Side-chain replacements in a nanobody against CbpM

The target is the chaperone modulatory protein CbpM from Gammaproteobacteria: MTEHYFKLSLTDICVAVRLPEAVFVELVQHDIVRPLGAEPAQWVFDTSMLAIAQRAARLHRDLELDWAAVAIVEKLIEQREQLQSENQLLRQQLDRFLDESRNF

The starting nanobody, numbered sequentially rather than by an antibody scheme, was: QVQLQESGGGLVQAGGSLRLSCAASGNISGIVIIGWYRQAPGKEREFVAAISVSGTTDYADSVKGRFTISRDNAKNTVYLQMNSLKPEDTAVYYCASIFDKYWGQGTQVTVSS

Predicted structure:
């Protein structure tokens, strides 16, 4: 949808998700997002990490999950999306095979 | 709810300059990236420039070196300084909040040869 890639600082992403920087550091410590950079002042985030952080913030707020639980949910979402993509690819390959068999 | 209002468009001769303004109002907490898009008649809307609340900028290749985006956080206003304007820069320029997909109504920029 968005074709534009934009690099975000810790300040930028915290404004977007409405969290204090100290709280956002916990998201990184729990591996919910993994920015480049060794220290918080050097961290660089991309737009995909922003989307993950926004969902994580909603889970924390709306379901009252601690960050450890949010990290588990985020991992399960990622795994489900990966399996769904693999399923769609396998269905496309099967459909091509079945179409070729019917043509013989 | 966010309102974006553009101003500063007009008619200018090639080689001239204009400064566009985008004032943001309403519930603007959480708006982190504001940018400019443009649309010429019969063409698709294209990215021009963007700036984050921390001051990080990006530009389309076609405007690098000629356009400068800046931000005044106290006024919640983003500026696009357009220098060395060319007839191909003629378009309606739209201000947008990029992640939240709020759009202004647009301001016409016309560059005559």

All structures and binding outcomes described here were computed, not measured.

Round 1. The starting nanobody was the first template, the running best against which each variant was compared. S52N replaced a CDR2 serine that rested against target Phe6 and hydrogen-bonded to target Asp12. The variant came out far behind in the prediction. It could not be placed reliably on the target, perhaps because the longer asparagine did not fit where serine had made its bond.

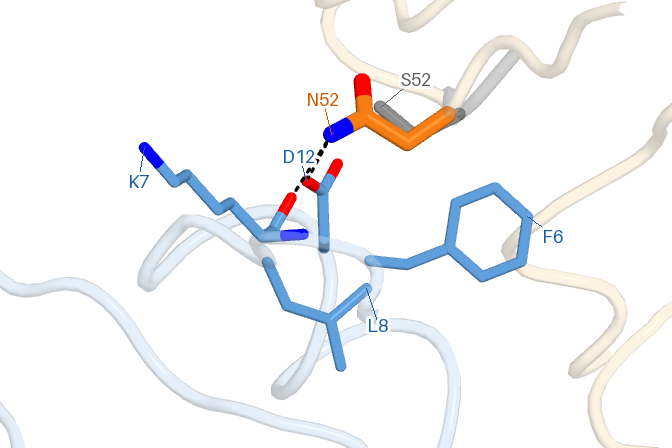
S52N near target Phe6, Lys7, Leu8 and Asp12, with the old side chain gray, the new one orange and target residues blue. Here and below, any dashes link polar atoms that lie close in one sampled model; some don't hold up in repeat predictions, and the text doesn't count them.

Round 2. K101T changed a CDR3 lysine that had no consistent contact with the target. The prediction was about level, and the template stayed. Threonine made no lasting contact either.

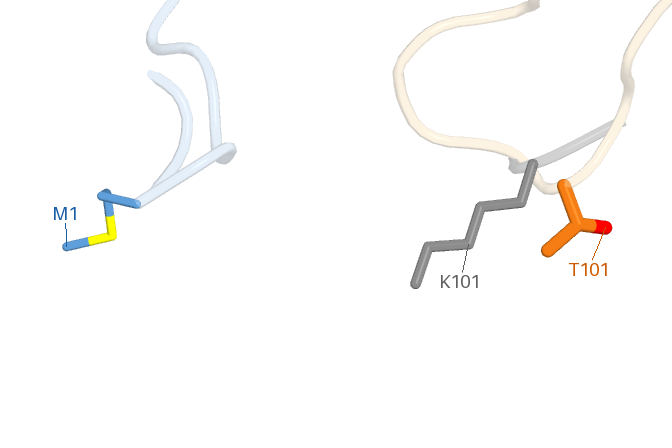
K101T, shown with target Met1.

Round 3. G30N+I33T+T56S altered CDR1 and CDR2 together. Gly30 had grazed target Val15, Ala16 and Arg18, Ile33 had packed against target Phe6 and Leu8, and Thr56 against Phe6. The combination was far inferior by the score and had no dependable binding geometry. Less nonpolar surface facing Phe6 was a possible cause, but the replacements could not be judged separately.

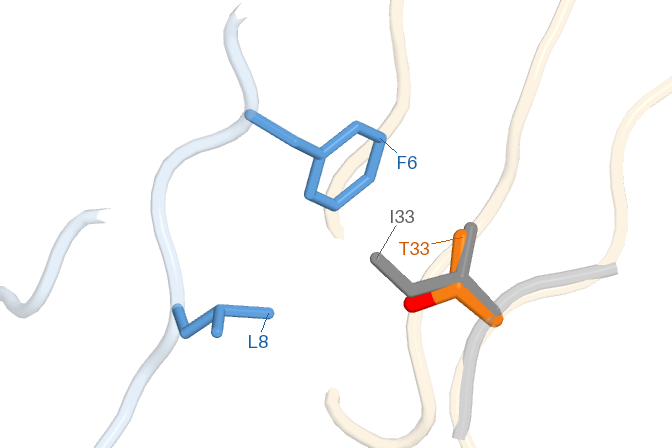
I33T beside target Phe6 and Leu8, with the variant overlaid on the earlier pose.

Round 4. I33F put an aromatic ring in place of the CDR1 isoleucine touching target Phe6 and Leu8. The result was roughly a tie, leaving the template unchanged. Phenylalanine kept both partners, but the nanobody shifted. Its Val32, Phe47 and Ser54 reached target Val15, Phe6 and Thr11 respectively, while its Ser52, Thr56 and Asp58 left Phe6. The gains and losses may have cancelled.

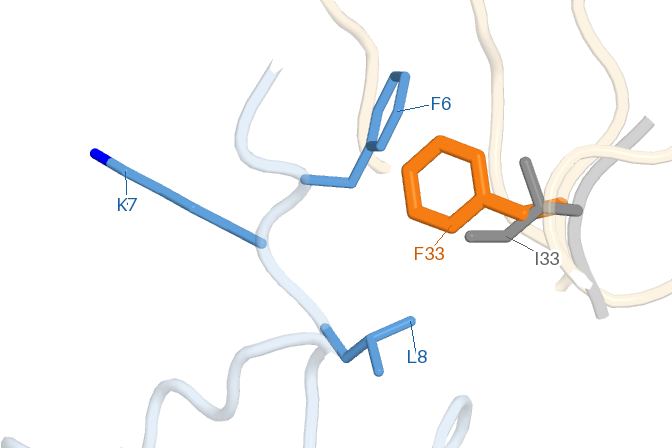
I33F with target Phe6, Lys7 and Leu8.

Round 5. I33L exchanged the same isoleucine, against target Phe6 and Leu8, for its isomer. This came out ahead in the prediction and became the template. Leucine held both contacts. Binder Ile28 now packed against target Val15 and Arg18, and binder Ser29 hydrogen-bonded to target Gln54, although binder Ser52, Thr56 and Asp58 again left Phe6. Branching farther from the backbone may have let CDR1 settle more closely while keeping the site nonpolar.

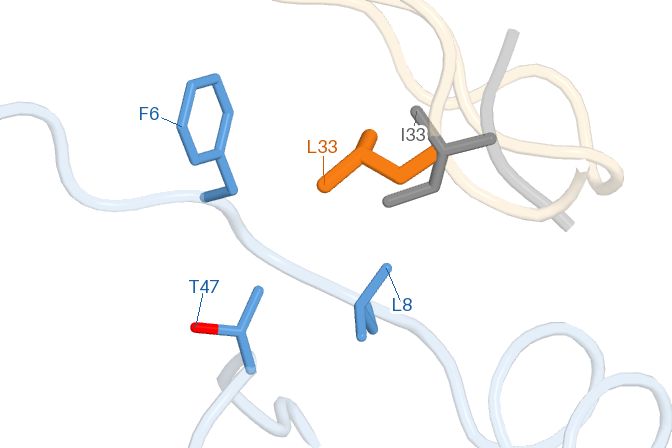
I33L with target Phe6, Leu8 and Thr47.

Round 6. T56I replaced a CDR2 threonine that by now only brushed target Lys7 and Asp12. The variant was superior by the score and was carried forward. Isoleucine lay along target Lys7, Leu8 and Ser9, so its larger hydrocarbon side chain probably covered a stretch of loop that threonine had left exposed.

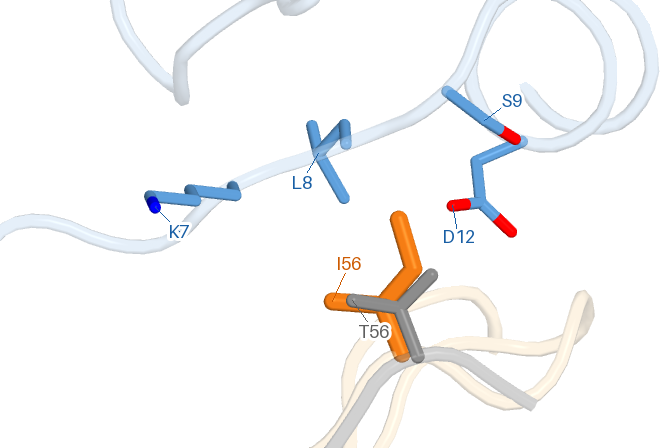
T56I with target Lys7, Leu8, Ser9 and Asp12.

Round 7. S54K+I98R+Y102T spanned CDR2 and CDR3. Ser54 had hydrogen-bonded to target Ser9 and Asp12 and touched Thr11, Ile98 had leaned on target Phe6, and Tyr102 had no regular partner. The set fell far behind in the prediction, with no credible placement on the target. Long, charged side chains at two close contacts may have been hard to accommodate, though neither was tested alone.

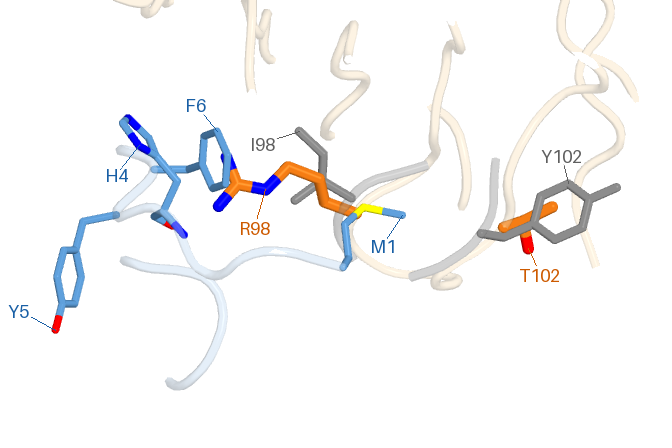
I98R and Y102T near target Met1, His4, Tyr5 and Phe6, with the variant overlaid on the earlier pose.

Round 8. S97D introduced a negative charge at a CDR3 serine with no persistent target contact. By the score, it was inferior. Aspartate found no partner, while binder Ile28 lost target Val15 and Arg18, and binder Ser29 lost Ala16. The effect appeared indirect, possibly through a change in how CDR3 supported CDR1.

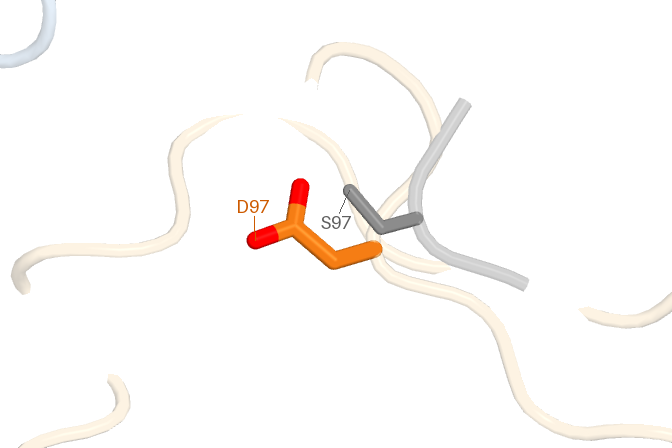
S97D, with no target residue close enough to be drawn.

Round 9. K101V returned to the CDR3 lysine that lacked a steady partner on the target. This variant came out behind in the prediction. Valine also stayed clear, but binder Ser29 lost its packing with target Ala16 and its hydrogen bond to Gln54. The contacts did not explain why valine differed from the similarly shaped threonine.

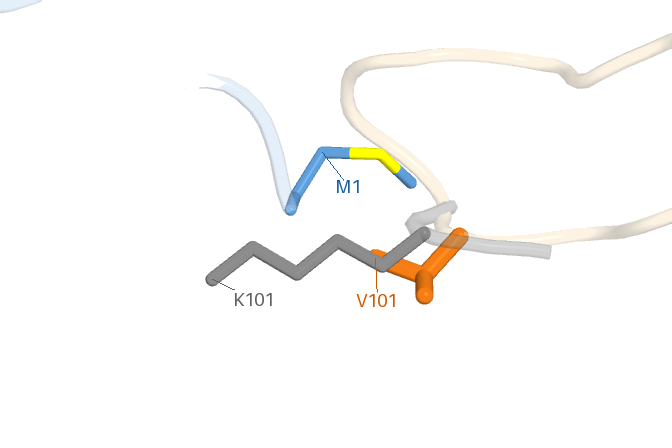
K101V and target Met1, with the old binder overlaid on the new pose.

Round 10. S29I+V53Y+K101G changed one residue in each CDR. Ser29 had touched target Ala16 and hydrogen-bonded to Gln54. Val53 had packed against target Asp12 and Val15, with a backbone hydrogen bond to Asp12, and Lys101 had no steady contact. The combination came out ahead in the prediction, and all three replacements entered the template. Ile29 packed against target Ala16, Leu50 and Gln54, while binder Phe99 lost Gln54. Tyr53 kept the backbone bond and the Val15 contact, and Gly101 remained unengaged. Wider nonpolar coverage by Ile29 was a plausible contributor, but no variant isolated it.

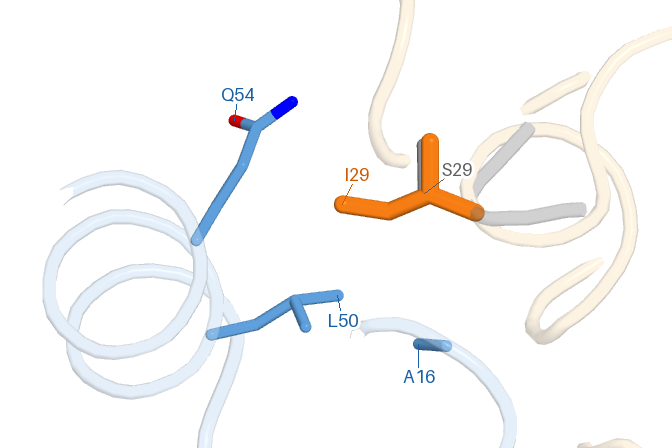
S29I with target Ala16, Leu50 and Gln54.

Round 11. S54G removed the CDR2 side chain at a position that hydrogen-bonded to target Ser9 and Asp12 and touched Thr11. The variant was far inferior by the score. Only the backbone bond to Asp12 survived, suggesting that the serine hydroxyl had been an important anchor.

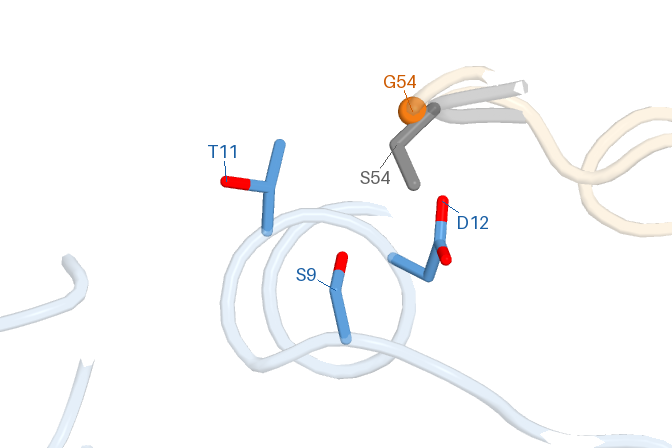
S54G with target Ser9, Thr11 and Asp12.

Round 12. L33H replaced the CDR1 leucine seated against target Phe6 and Leu8. The prediction put it far behind. Histidine still touched both, but binder Phe47 and Ala50 lost Phe6. A polar ring was probably costly to bury between these hydrophobic residues, and it may have disturbed the neighboring packing.

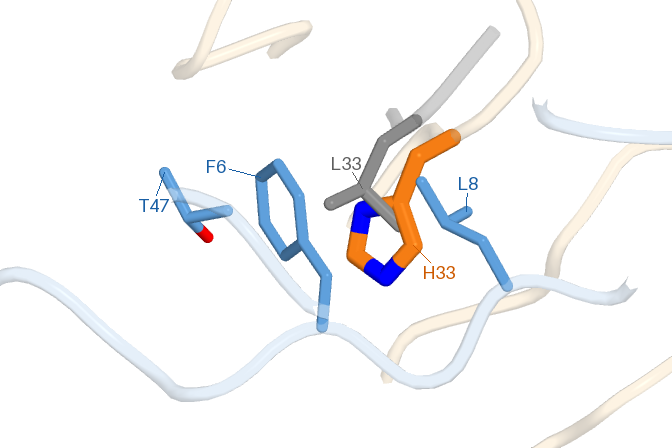
L33H with target Phe6, Leu8 and Thr47.

Round 13. S54N offered an amide in place of the hydroxyl that bonded to target Ser9 and Asp12 beside Thr11. It came out far behind in the prediction. Asparagine kept the Ser9 bond, the Thr11 contact and the backbone bond to Asp12, but not the side-chain bond to Asp12. Binder Ile28 lost target Ala16 and binder Ile29 lost Leu50 and Gln54, while binder Phe99 and Trp103 reached target Leu8 and Met1. As with glycine, the missing bond to Asp12 was a likely cause.

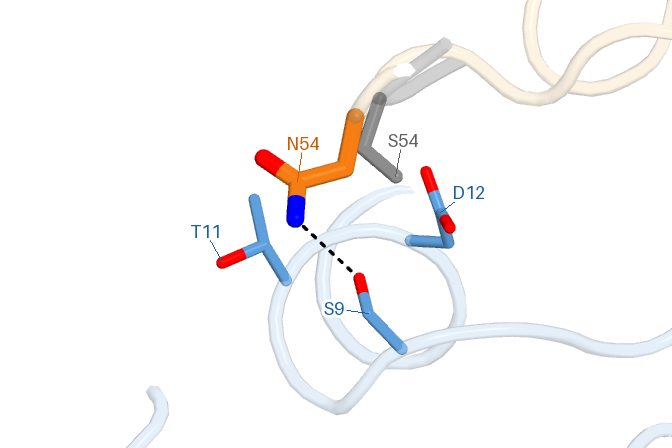
S54N with target Ser9, Thr11 and Asp12.

Round 14. I28F+V32I+Y53R enlarged two CDR1 residues and added a charge to CDR2. Ile28 had covered target Val15, Ala16 and Arg18, Val32 had touched target Asp12 and Ala16, and Tyr53 had packed against Val15 with a backbone bond to Asp12. Together they were far inferior by the score. Ile32 added Val15 and binder Phe99 reached Ala16, but Phe28 had no stable contact, Arg53 only skimmed Asp12, and binder Ile29 lost Ala16, Leu50 and Gln54. The loosened CDR1 probably mattered, though no single replacement could be blamed.

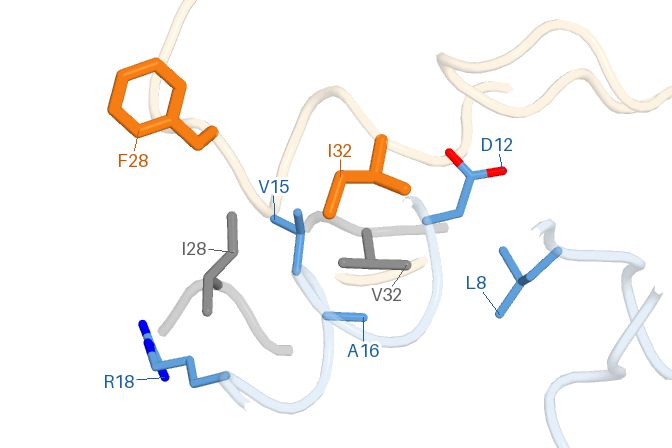
V32I and I28F with target Leu8, Asp12, Val15, Ala16 and Arg18.

Round 15. Y53W enlarged the CDR2 ring that lay against target Val15, at a position whose backbone bonded to Asp12. The score was essentially unchanged, and tyrosine was retained. Tryptophan made the same contacts, so the extra ring area apparently had little more to cover.

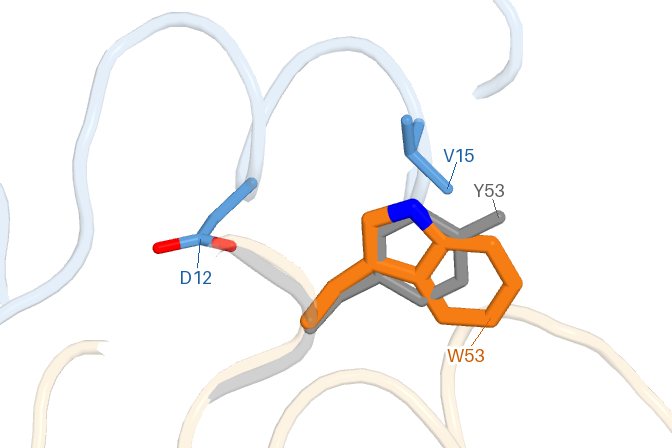
Y53W with target Asp12 and Val15.

Round 16. F99L replaced the CDR3 phenylalanine packed against target Leu50 and Ala51. Leucine came out behind in the prediction. It reached only Leu50, while binder Ile28 lost target Ala16 and binder Ile29 lost Leu50 and Gln54. Binder Tyr37, Ala96 and Trp103 picked up target Met1, evidently without compensating. The broader ring may have helped seat both loops against the target helices.

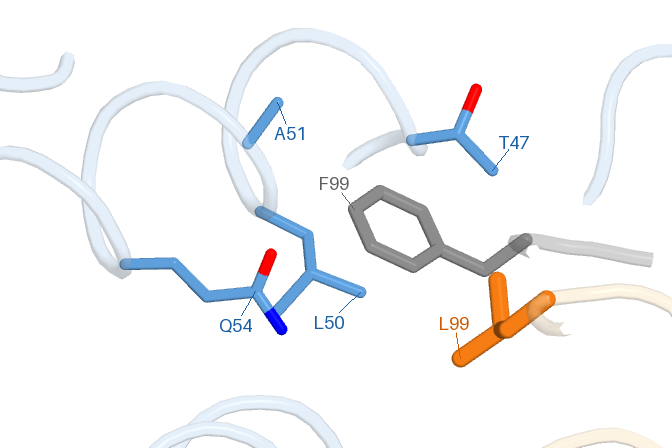
F99L with target Thr47, Leu50, Ala51 and Gln54.

Round 17. L33V shortened the CDR1 side chain that spanned target Phe6 and Leu8. The variant was inferior by the score. Valine kept Phe6 but lost Leu8, probably because it was too short to bridge them.

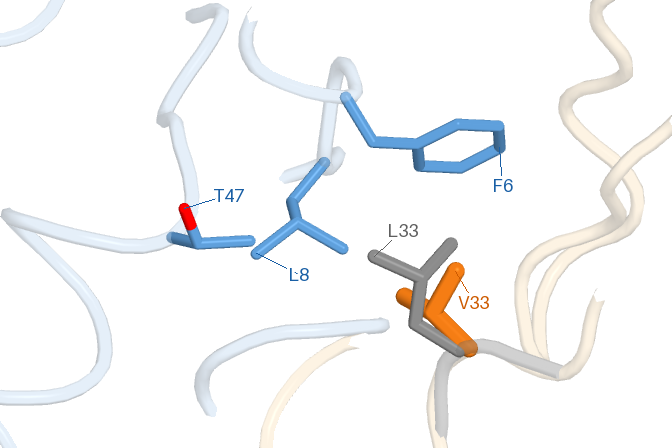
L33V with target Phe6, Leu8 and Thr47.

Round 18. L33Y placed a phenol ring at that same contact with target Phe6 and Leu8. It finished behind in the prediction. Tyrosine kept both, touched target Lys7 and hydrogen-bonded to its backbone. Binder Phe99 traded target Ala51 for Leu8 and Thr47, while binder Ile28 lost Ala16 and Ile29 lost Gln54. The bulky ring may have gained its local contacts at the expense of packing against the helices.

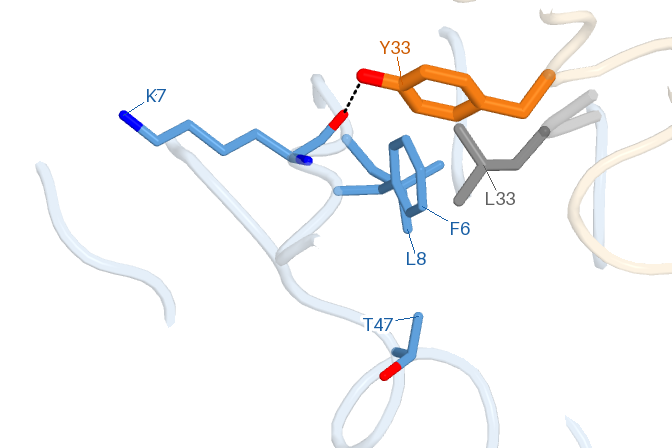
L33Y with target Phe6, Lys7, Leu8 and Thr47.

The best design overall was the template from round 10, carrying S29I+I33L+V53Y+T56I+K101G. It came out far ahead of the starting nanobody in the prediction, with a confidently modelled interface.

Its sequence was: QVQLQESGGGLVQAGGSLRLSCAASGNIIGIVLIGWYRQAPGKEREFVAAISYSGITDYADSVKGRFTISRDNAKNTVYLQMNSLKPEDTAVYYCASIFDGYWGQGTQVTVSS

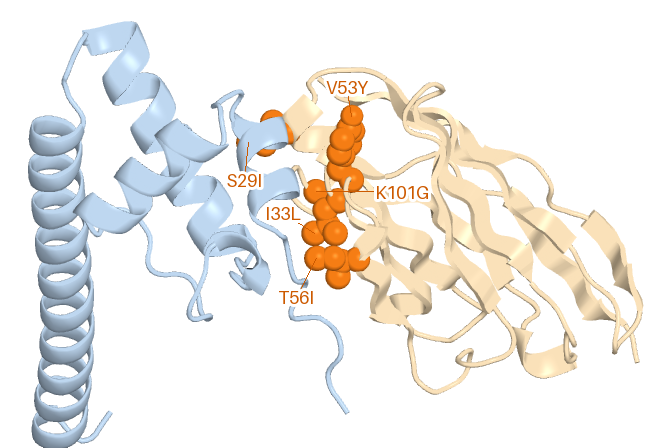
The final complex, with the target pale blue, the binder pale orange and side chains that differ from the start as orange spheres.

The predictions favored a small polar anchor flanked by fitted hydrophobic packing. Binder Ser52 and Ser54 supplied the anchor by hydrogen-bonding to target Asp12, with Ser54 also bonding to Ser9. Around target Phe6 lay binder Leu33, Phe47, Ala50 and Ile98. Position 33 did best with leucine, which also reached target Leu8, and position 56 preferred isoleucine to threonine along target Lys7 to Ser9. Binder Ile28, Ile29 and Val32 covered the patch around target Ala16, the ring of Phe99 spanned target Leu50 and Ala51, and either tyrosine or tryptophan at position 53 served against target Val15.

The predictions argued against asparagine at either anchoring serine, glycine at 54, histidine, tyrosine or valine at 33, and leucine at 99. They also disfavored aspartate at 97 and valine at 101, although neither steadily touched the target. New contacts elsewhere generally did not make up for loosening binder Ile28 and Ile29 from the target helices.